# Mutating a nanobody against an Anaerolineae monooxygenase

The target was antibiotic biosynthesis monooxygenase from an Anaerolineae bacterium.

Target sequence: MIVIHVVVSIKPEYQAEFVSQEQKFMAAAQQMAGCRSFSLYKDVHQENTFAIYETWETSADFENYQQSDLFSQYRQSIGPMLMGEPTSNYYNAAPLTN

Starting nanobody, numbered sequentially along the chain: QVQLQESGGGLVQAGGSLRLSCAVSGSISSIIEMGWYRQAPGKQREFVASILATGSTLYRDSVKGRFTISRDNAKNTVYLQMNSLKPEDTAVYYCNALIRSREGPPRLEDYWGQGTQVTVSS

Co-folded model of the target and the binder:
């Protein structure tokens, strides 16, 4: 299972628009092959900061998502809203005890 | 080392056409997407058009129907055909390539050219 943890900082004037756009994008991304979960979190101590958690069944599923029209359109729509480059952390993981 | 080289900029009358080219060279791993951005004096750099390795294209609304992006995968070259040019299209045009790392995590990194000036006179 592939886990991606993304931290993004969003310009103050785009906070609400980013959340709205991200919700639409997440709904579409969750329909892609191999997507197990896709979630948005807000940092309660940092007003401009969000975290995105994604889980994908395989590396190939994640790589196909990276090459998709959906991801390209998303990058172009949110790009102007960013306060610098997102930080991405990648993990190969399995659930403990379940 | 990845290098991007633009060409085809210049001065043109309103209503005229230009064709930009950008060749990607060096130690190239997987190119996910190639595209064009532009920056006018005193403005932020803005997206113009992109093309995925699959051939799918995306355009800024203000250039749809006037600009056409294409690529030659064998040459790692992207083209921008700009028709019906307007003075508002005047900018430095930058080539961009989104490349996925071959080793380690599947990180995406943007590479940029030096830019080519496009000037549209009325």

Every structure and binding effect described here was predicted by computer, and none was measured.

1. Tyrosine in place of the binder's Arg107, in CDR3, left a weaker binder in the prediction. The arginine had rested against the target's Tyr90 and donated a hydrogen bond to the backbone of its Ser88. Tyrosine kept only the Tyr90 contact. Whether the cost came from the missing bond, the missing charge or the ring's bulk was unclear, and the starting design remained the running best.

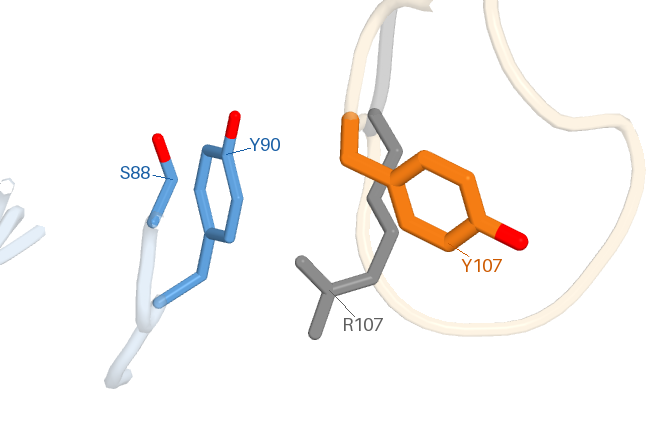
Tyrosine in place of Arg107 near target Ser88 and Tyr90, with the old side chain gray, the new one orange and target residues blue. Here and below, any dashes link polar atoms that lie close in one sampled model; the text goes by what most predictions agree on, which may be fewer bonds.

2. With asparagine in place of Ser30, in CDR1, the variant was predicted to bind more favorably than the running best. Neither side chain made lasting contact with the target, but the binder's Arg100 gained a hydrogen bond to the target's Gln67. The benefit was therefore probably indirect, perhaps a small shift in how the loops sat. Asn30 was carried forward.

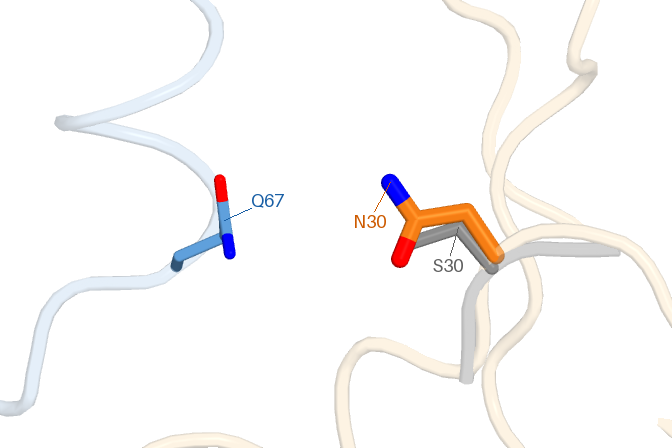
Asparagine in place of Ser30, with target Gln67.

3. Glutamine in place of Glu33, arginine in place of Ser56, leucine in place of Arg107 and serine in place of Leu108 were together expected to weaken binding greatly. No reliable bound arrangement emerged. Glu33, in CDR1, had formed a salt bridge with the target's Arg75 and a hydrogen bond with its Ser72, while Ser56, in CDR2, had bonded to target Asp69. Leu108, in CDR3, had lain against target Gln66 and Phe71. The set removed both a charge partner and hydrophobic bulk, so no single mutation could be blamed, and it was discarded.

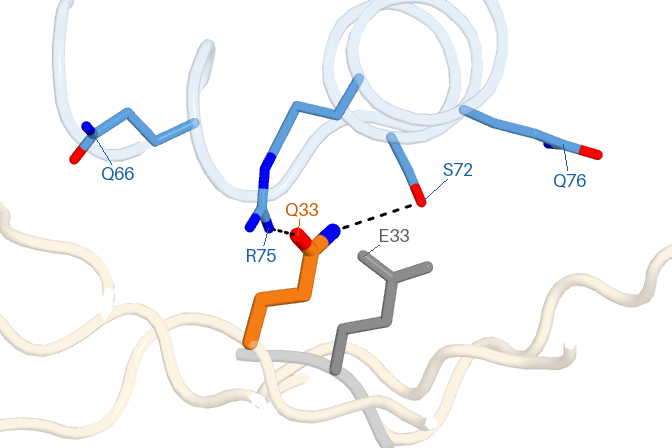
Glutamine in place of Glu33, with target Gln66, Ser72, Arg75 and Gln76.

4. For the variant with isoleucine in place of Leu98, in CDR3, the predicted strength of binding shrank sharply. Leucine had pressed against the target's Arg75, which isoleucine only grazed, and the binder's Arg100 lost its bond to target Gln67. The two side chains are isomers, but isoleucine branches closer to the backbone, so shape probably mattered here as well as hydrophobicity. Leu98 stayed.

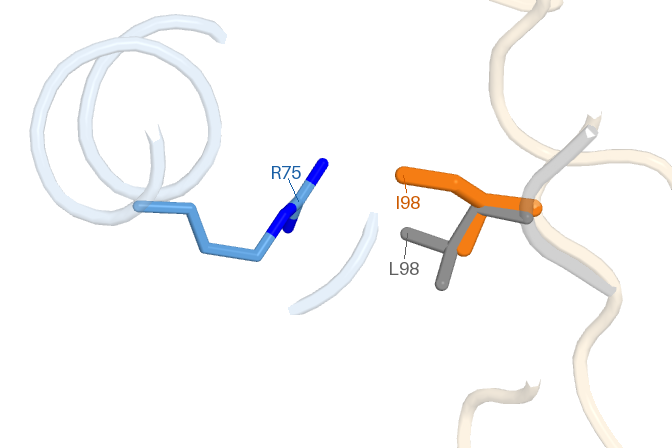
Isoleucine in place of Leu98, beside target Arg75.

5. Lysine in place of Leu52, in CDR2, with arginine in place of Pro105, in CDR3, left a far weaker binder by prediction. Leu52 had lain against the target's Asp69 and Ser72, and Pro105 against its Tyr90. The variant could not be placed on the target with confidence. Two nonpolar contacts had been exchanged for long, charged side chains, and either might have been responsible. Neither was kept.

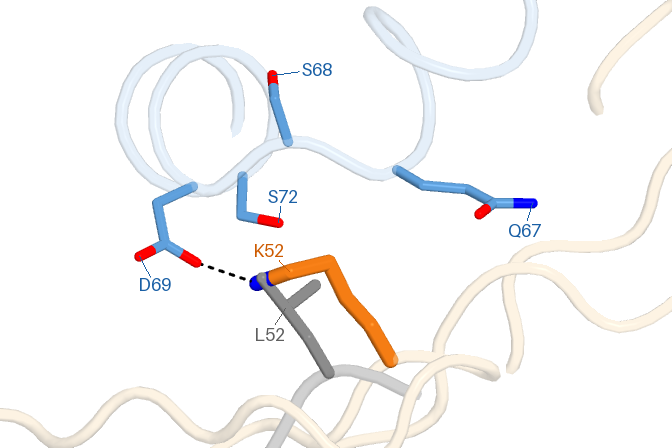
Lysine in place of Leu52, with target Gln67, Ser68, Asp69 and Ser72.

6. With only arginine in place of Pro105, the simulated complex formed much less favorably than that of the running best. The arginine gave up the target's Tyr90 and hydrogen-bonded to its Asn89. The binder's Arg100 lost its salt bridge to target Glu63 and its bond to Gln67, and the binder's Pro106 came away from target Phe62. Proline restricts the backbone, so removing it may have unsettled the surrounding loop. Pro105 was retained.

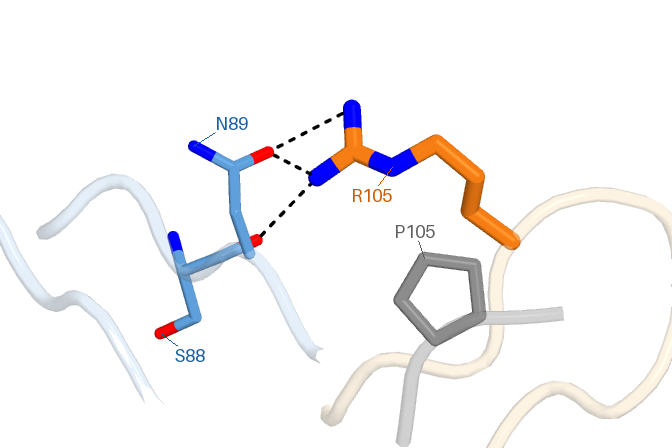
Arginine in place of Pro105 near target Ser88 and Asn89, with the old binder laid onto the new pose.

7. Methionine in place of Pro106, in CDR3, was expected to weaken binding. Like proline, it touched the target's Phe62 and Tyr90 and made a backbone hydrogen bond to its Gln66, and it also reached target Ile2. However, the binder's Arg100 again lost its Glu63 salt bridge and Gln67 bond, and its Pro105 left target Tyr90. The added hydrophobic contact apparently did not repay the losses around it, and the mutation was dropped.

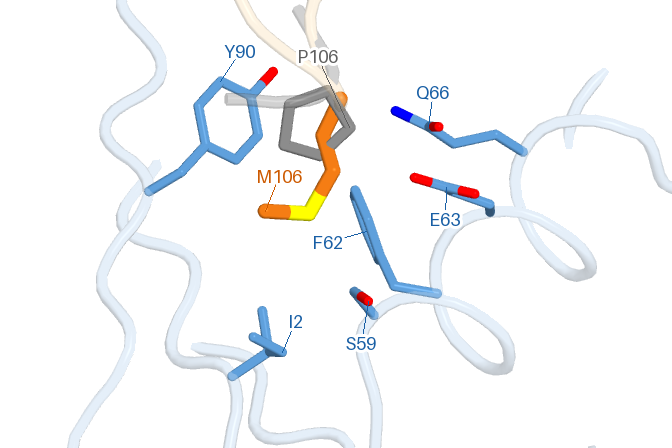
Methionine in place of Pro106, among target Ile2, Phe62, Gln66 and Tyr90.

8. For the variant with asparagine in place of Ser50, threonine in place of Leu52, arginine in place of Ser56 and tryptophan in place of Leu108, computed binding strength fell steeply. No dependable pose was found. The first three positions, all in CDR2, had faced the target's Asp69 and Ser72, although Ser50 made only glancing contact. Tryptophan may have been too large for the space by target Gln66 and Phe71, but its effect could not be separated from the rest. All four were discarded.

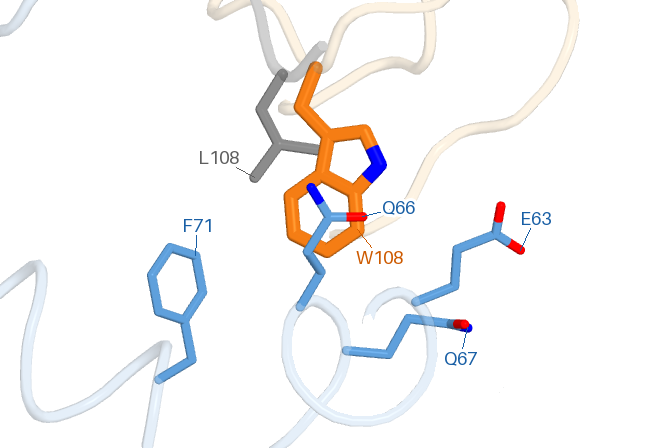
Tryptophan in place of Leu108 near target Gln66 and Phe71, with the variant laid onto the earlier design's pose.

9. Threonine in place of Ile99 and serine in place of Arg102, both in CDR3, left a stronger predicted binder. Neither position held a steady contact with the target before or afterward, so the contacts did not explain the gain. Smaller polar side chains may have suited the loop's bound shape. Both mutations joined Asn30 in the running best.

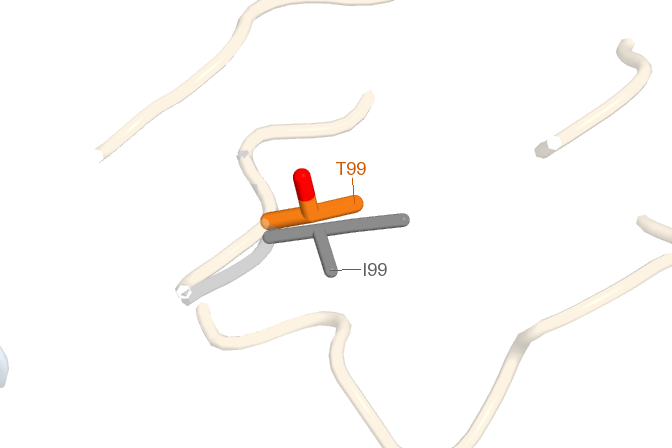
Threonine in place of Ile99, with no target residue close enough to be drawn.

10. With arginine in place of Pro105 and lysine in place of Arg107, the variant was computed to bind far less favorably than the running best. Arg105 found no steady partner, while Lys107 lost the bond to the target's Ser88 backbone and only brushed its Tyr90. Both contacts with that aromatic ring had thus faded, with nothing gained in return. The pair was not adopted.

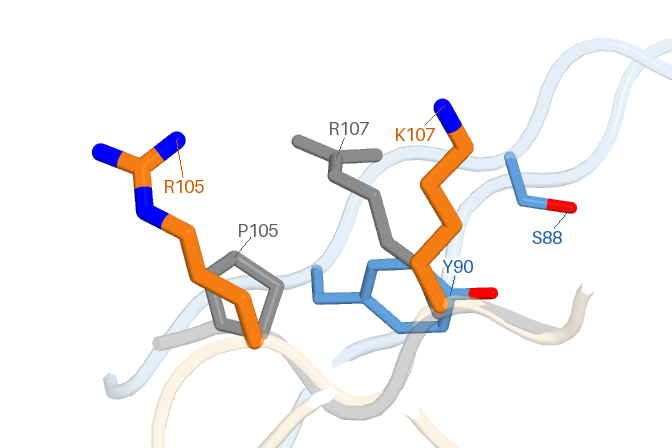
Arginine in place of Pro105 and lysine in place of Arg107, near target Ser88 and Tyr90.

11. Arginine in place of Pro105 with leucine in place of Pro106 was expected to leave binding about as it was. This time Arg105 formed a salt bridge with the target's Glu63. Leu106 kept proline's contacts with target Phe62, Tyr90 and Gln66, and added packing against Glu63 and a backbone hydrogen bond to Tyr90. Leucine seemed to let the arginine reach an acidic partner, offsetting the loss of Pro105. A tie did not displace the running best.

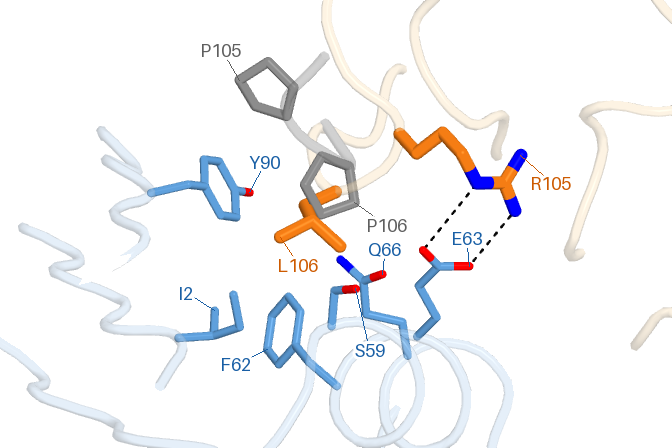
Arginine in place of Pro105 and leucine in place of Pro106, with target Phe62, Glu63, Gln66 and Tyr90.

12. For the variant with glutamine in place of Glu103, in CDR3, and lysine in place of Arg107, the modelled strength of binding persisted. Position 103 had no steady target contact in either form. Lys107 again lacked the bond to the target's Ser88 and only skimmed its Tyr90. Unless Gln103 compensated, that bond was dispensable, and the loss in step 10 arose mainly from Arg105. The running best was unchanged.

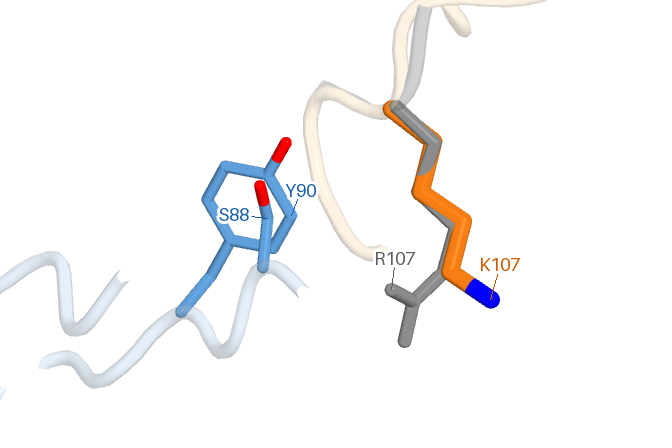
Lysine in place of Arg107, near target Ser88 and Tyr90.

13. Arginine in place of Pro105, now tried alone in the design carrying Thr99 and Ser102, left a much weaker binder in the prediction. Where proline had rested on the target's Tyr90, the variant gave no trustworthy pose to inspect. It differed from the step 11 variant only at position 106, which showed that Leu106 had made the arginine tolerable in the model. Pro105 stayed.

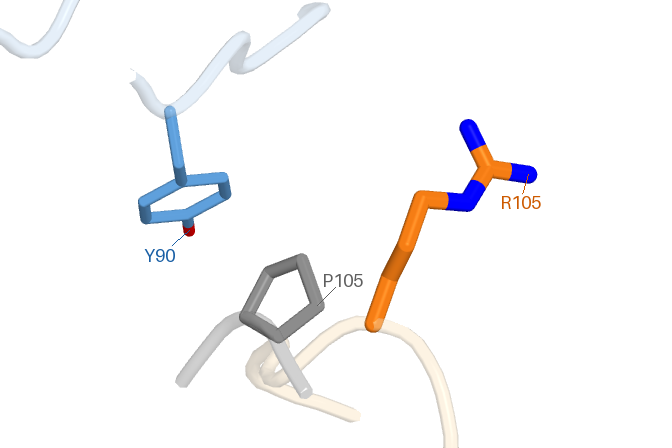
Arginine in place of Pro105 near target Tyr90, with the variant laid onto the earlier design's pose.

14. With methionine in place of Leu58, in CDR2, and glycine in place of Arg107, the variant was predicted to bind much less favorably than the running best. Methionine preserved leucine's contacts with the target's Ser72 and Gln73. Glycine lost the bond to target Ser88 and most of the contact with Tyr90. Lysine had given up the same contacts in step 12 at no evident cost, so glycine's backbone flexibility or an unseen cost of methionine seemed likelier explanations. Neither mutation was kept.

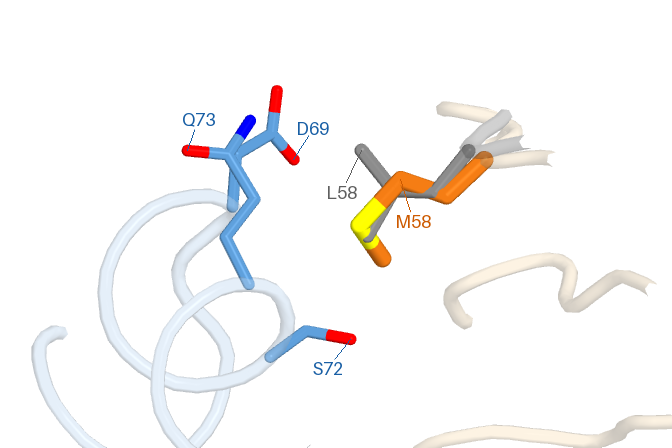
Methionine in place of Leu58, with target Asp69, Ser72 and Gln73.

15. Leucine in place of Ile32, glutamate in place of Pro106, leucine in place of Arg107 and lysine in place of Leu108 were expected to weaken binding severely. The model settled on no convincing complex. Ile32, in CDR1, had touched the target's Gln67, while Pro106 and Leu108 had covered its Phe62, Tyr90 and Phe71. Burying charges against those rings would probably be costly, and Glu106 might also have repelled target Glu63. The individual effects remained unknown, and the set was dropped.

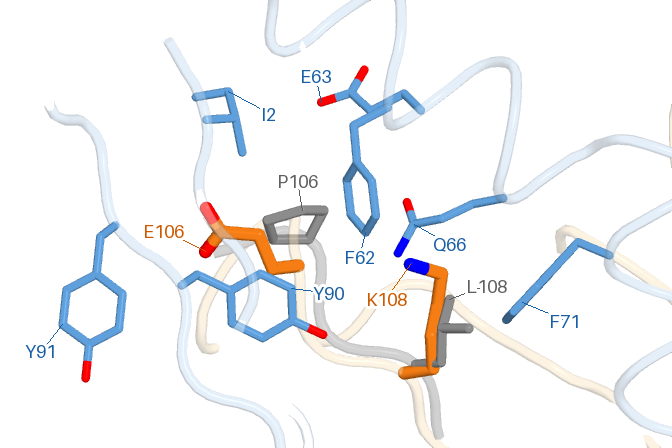
Glutamate in place of Pro106 and lysine in place of Leu108 near target Phe62, Glu63, Phe71 and Tyr90, with the variant laid onto the earlier design's pose.

16. For the variant with lysine in place of Arg100 and valine in place of Arg107, both in CDR3, predicted binding strength shrank. Arg100 had hydrogen-bonded to the target's Gln66, Gln67 and Glu63 backbone. Lysine lay against Glu63 and formed a salt bridge with it but made none of those bonds, plausibly because one amino group cannot span partners as arginine's broad guanidinium does. Val107 lost the bond to target Ser88 and hardly reached Tyr90, so it may have shared the cost. Although the binder's Pro106 gained packing on target Glu63 and Gln66, both arginines were retained.

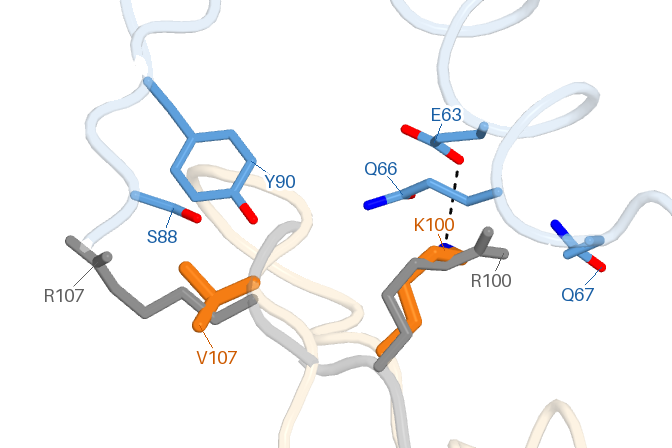
Lysine in place of Arg100 and valine in place of Arg107, with target Glu63, Gln66, Gln67, Ser88 and Tyr90.

17. Phenylalanine in place of Pro105 and glycine in place of Arg107 left a far weaker binder in the model. Phenylalanine still lay against the target's Tyr90, whereas glycine scarcely touched it and made no bond to target Ser88. Removing a proline and adding a glycine may have made the loop too flexible, though neither effect was isolated. The pair was discarded.

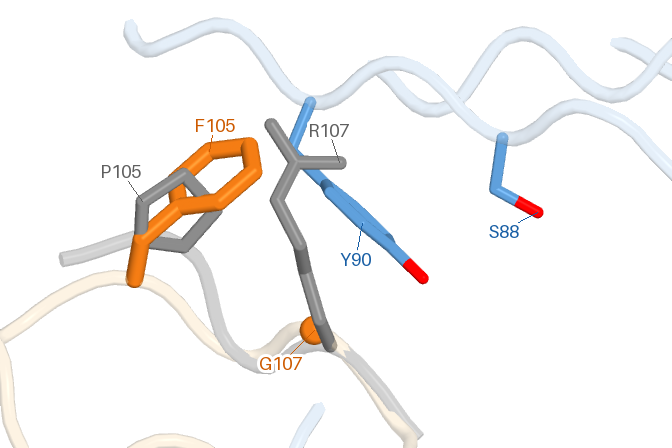
Phenylalanine in place of Pro105 and glycine in place of Arg107, near target Ser88 and Tyr90.

18. With glutamine in place of Ile32, threonine in place of Leu58, phenylalanine in place of Pro105 and asparagine in place of Leu108, simulated binding was far less favorable than for the running best. The variant had no well-defined pose. Three aliphatic side chains that had packed against the target's Gln67, Ser72, Gln73 and Phe71 became polar, and the proline beside its Tyr90 was removed. The combined loss of fit probably mattered, and none of the four was kept.

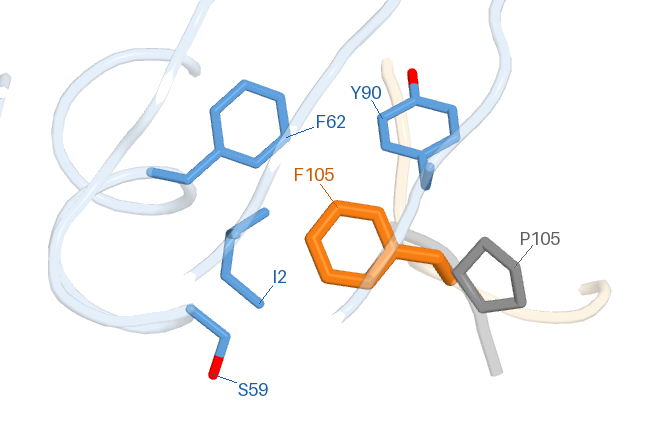
Phenylalanine in place of Pro105, with target Ile2, Ser59, Phe62 and Tyr90.

19. Serine in place of Asn30, asparagine in place of Gly104, arginine in place of Pro105 and leucine in place of Pro106 were together expected to improve binding. Arg105 packed against the target's Glu63 and formed a salt bridge with it. Leu106 lay against target Phe62, Glu63 and Tyr90 and kept the backbone bond to Gln66, while the binder's Arg107 lost its bond to target Ser88. Ser30 had no steady contact, and Asn104, in CDR3, only grazed target Tyr90. Since Arg105 and Leu106 had merely tied in step 11, the gain depended on Asn104, the return to Ser30, or both; asparagine may have steadied the loop. All four were carried forward.

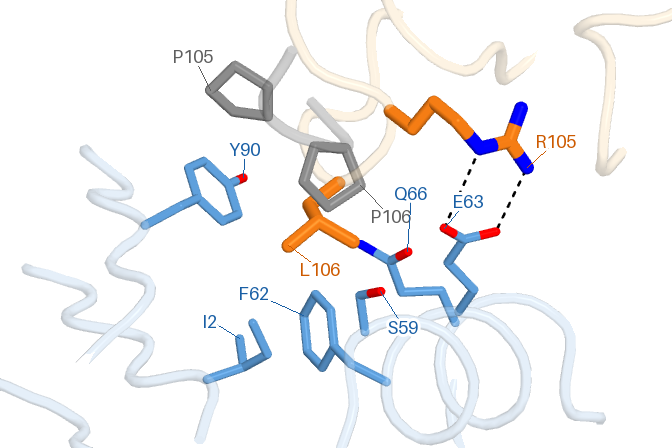
Arginine in place of Pro105 and leucine in place of Pro106, with target Phe62, Glu63, Gln66 and Tyr90.

The step 19 variant was the best design overall, with a confidently modelled interface and predicted binding far better than at the start. It differed from the starting nanobody by Thr99, Ser102, Asn104, Arg105 and Leu106, all in CDR3.

Final sequence: QVQLQESGGGLVQAGGSLRLSCAVSGSISSIIEMGWYRQAPGKQREFVASILATGSTLYRDSVKGRFTISRDNAKNTVYLQMNSLKPEDTAVYYCNALTRSSENRLRLEDYWGQGTQVTVSS

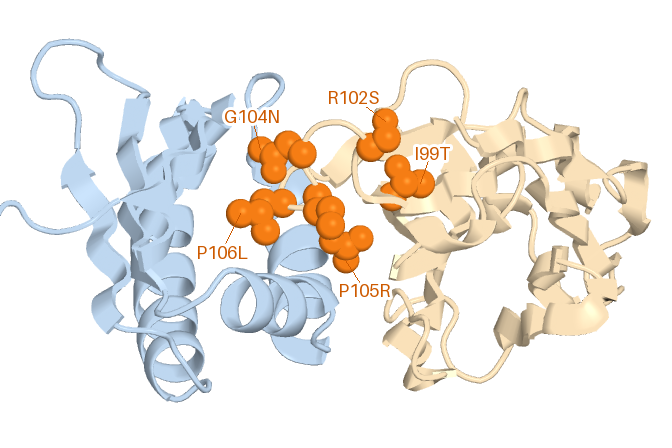
The whole final complex, with the target pale blue, the binder pale orange and the side chains that differ from the start as orange spheres.

The predictions favored a binder that covered the target's helical surface from Phe62 to Gln76 and reached its strand residue Tyr90. In CDR3, they favored arginine at 100 for hydrogen bonds to target Glu63, Gln66 and Gln67, leucine at 98 against Arg75, and nonpolar side chains at 106 and 108 against the rings of Phe62, Tyr90 and Phe71. Position 105 suited proline, or an arginine that paired with target Glu63 when Leu106 stood beside it. Position 107 did best with a long basic side chain, even without the bond to target Ser88, and small polar residues were favored together at 99 and 102.

Outside CDR3, the best design kept the binder's Glu33 paired with target Arg75, Ser56 bonded to Asp69, and the aliphatic Ile32, Leu52 and Leu58 against the helical surface. These were changed only in combinations, so their individual importance was less certain. The framework's Tyr37 and Phe47 met target Gln76 and were never varied. The predictions disfavored isoleucine at 98, methionine at 106, tyrosine at 107 and arginine at 105 without Leu106, as well as combinations that put glycine at 107 or replaced several packed side chains with polar or charged ones.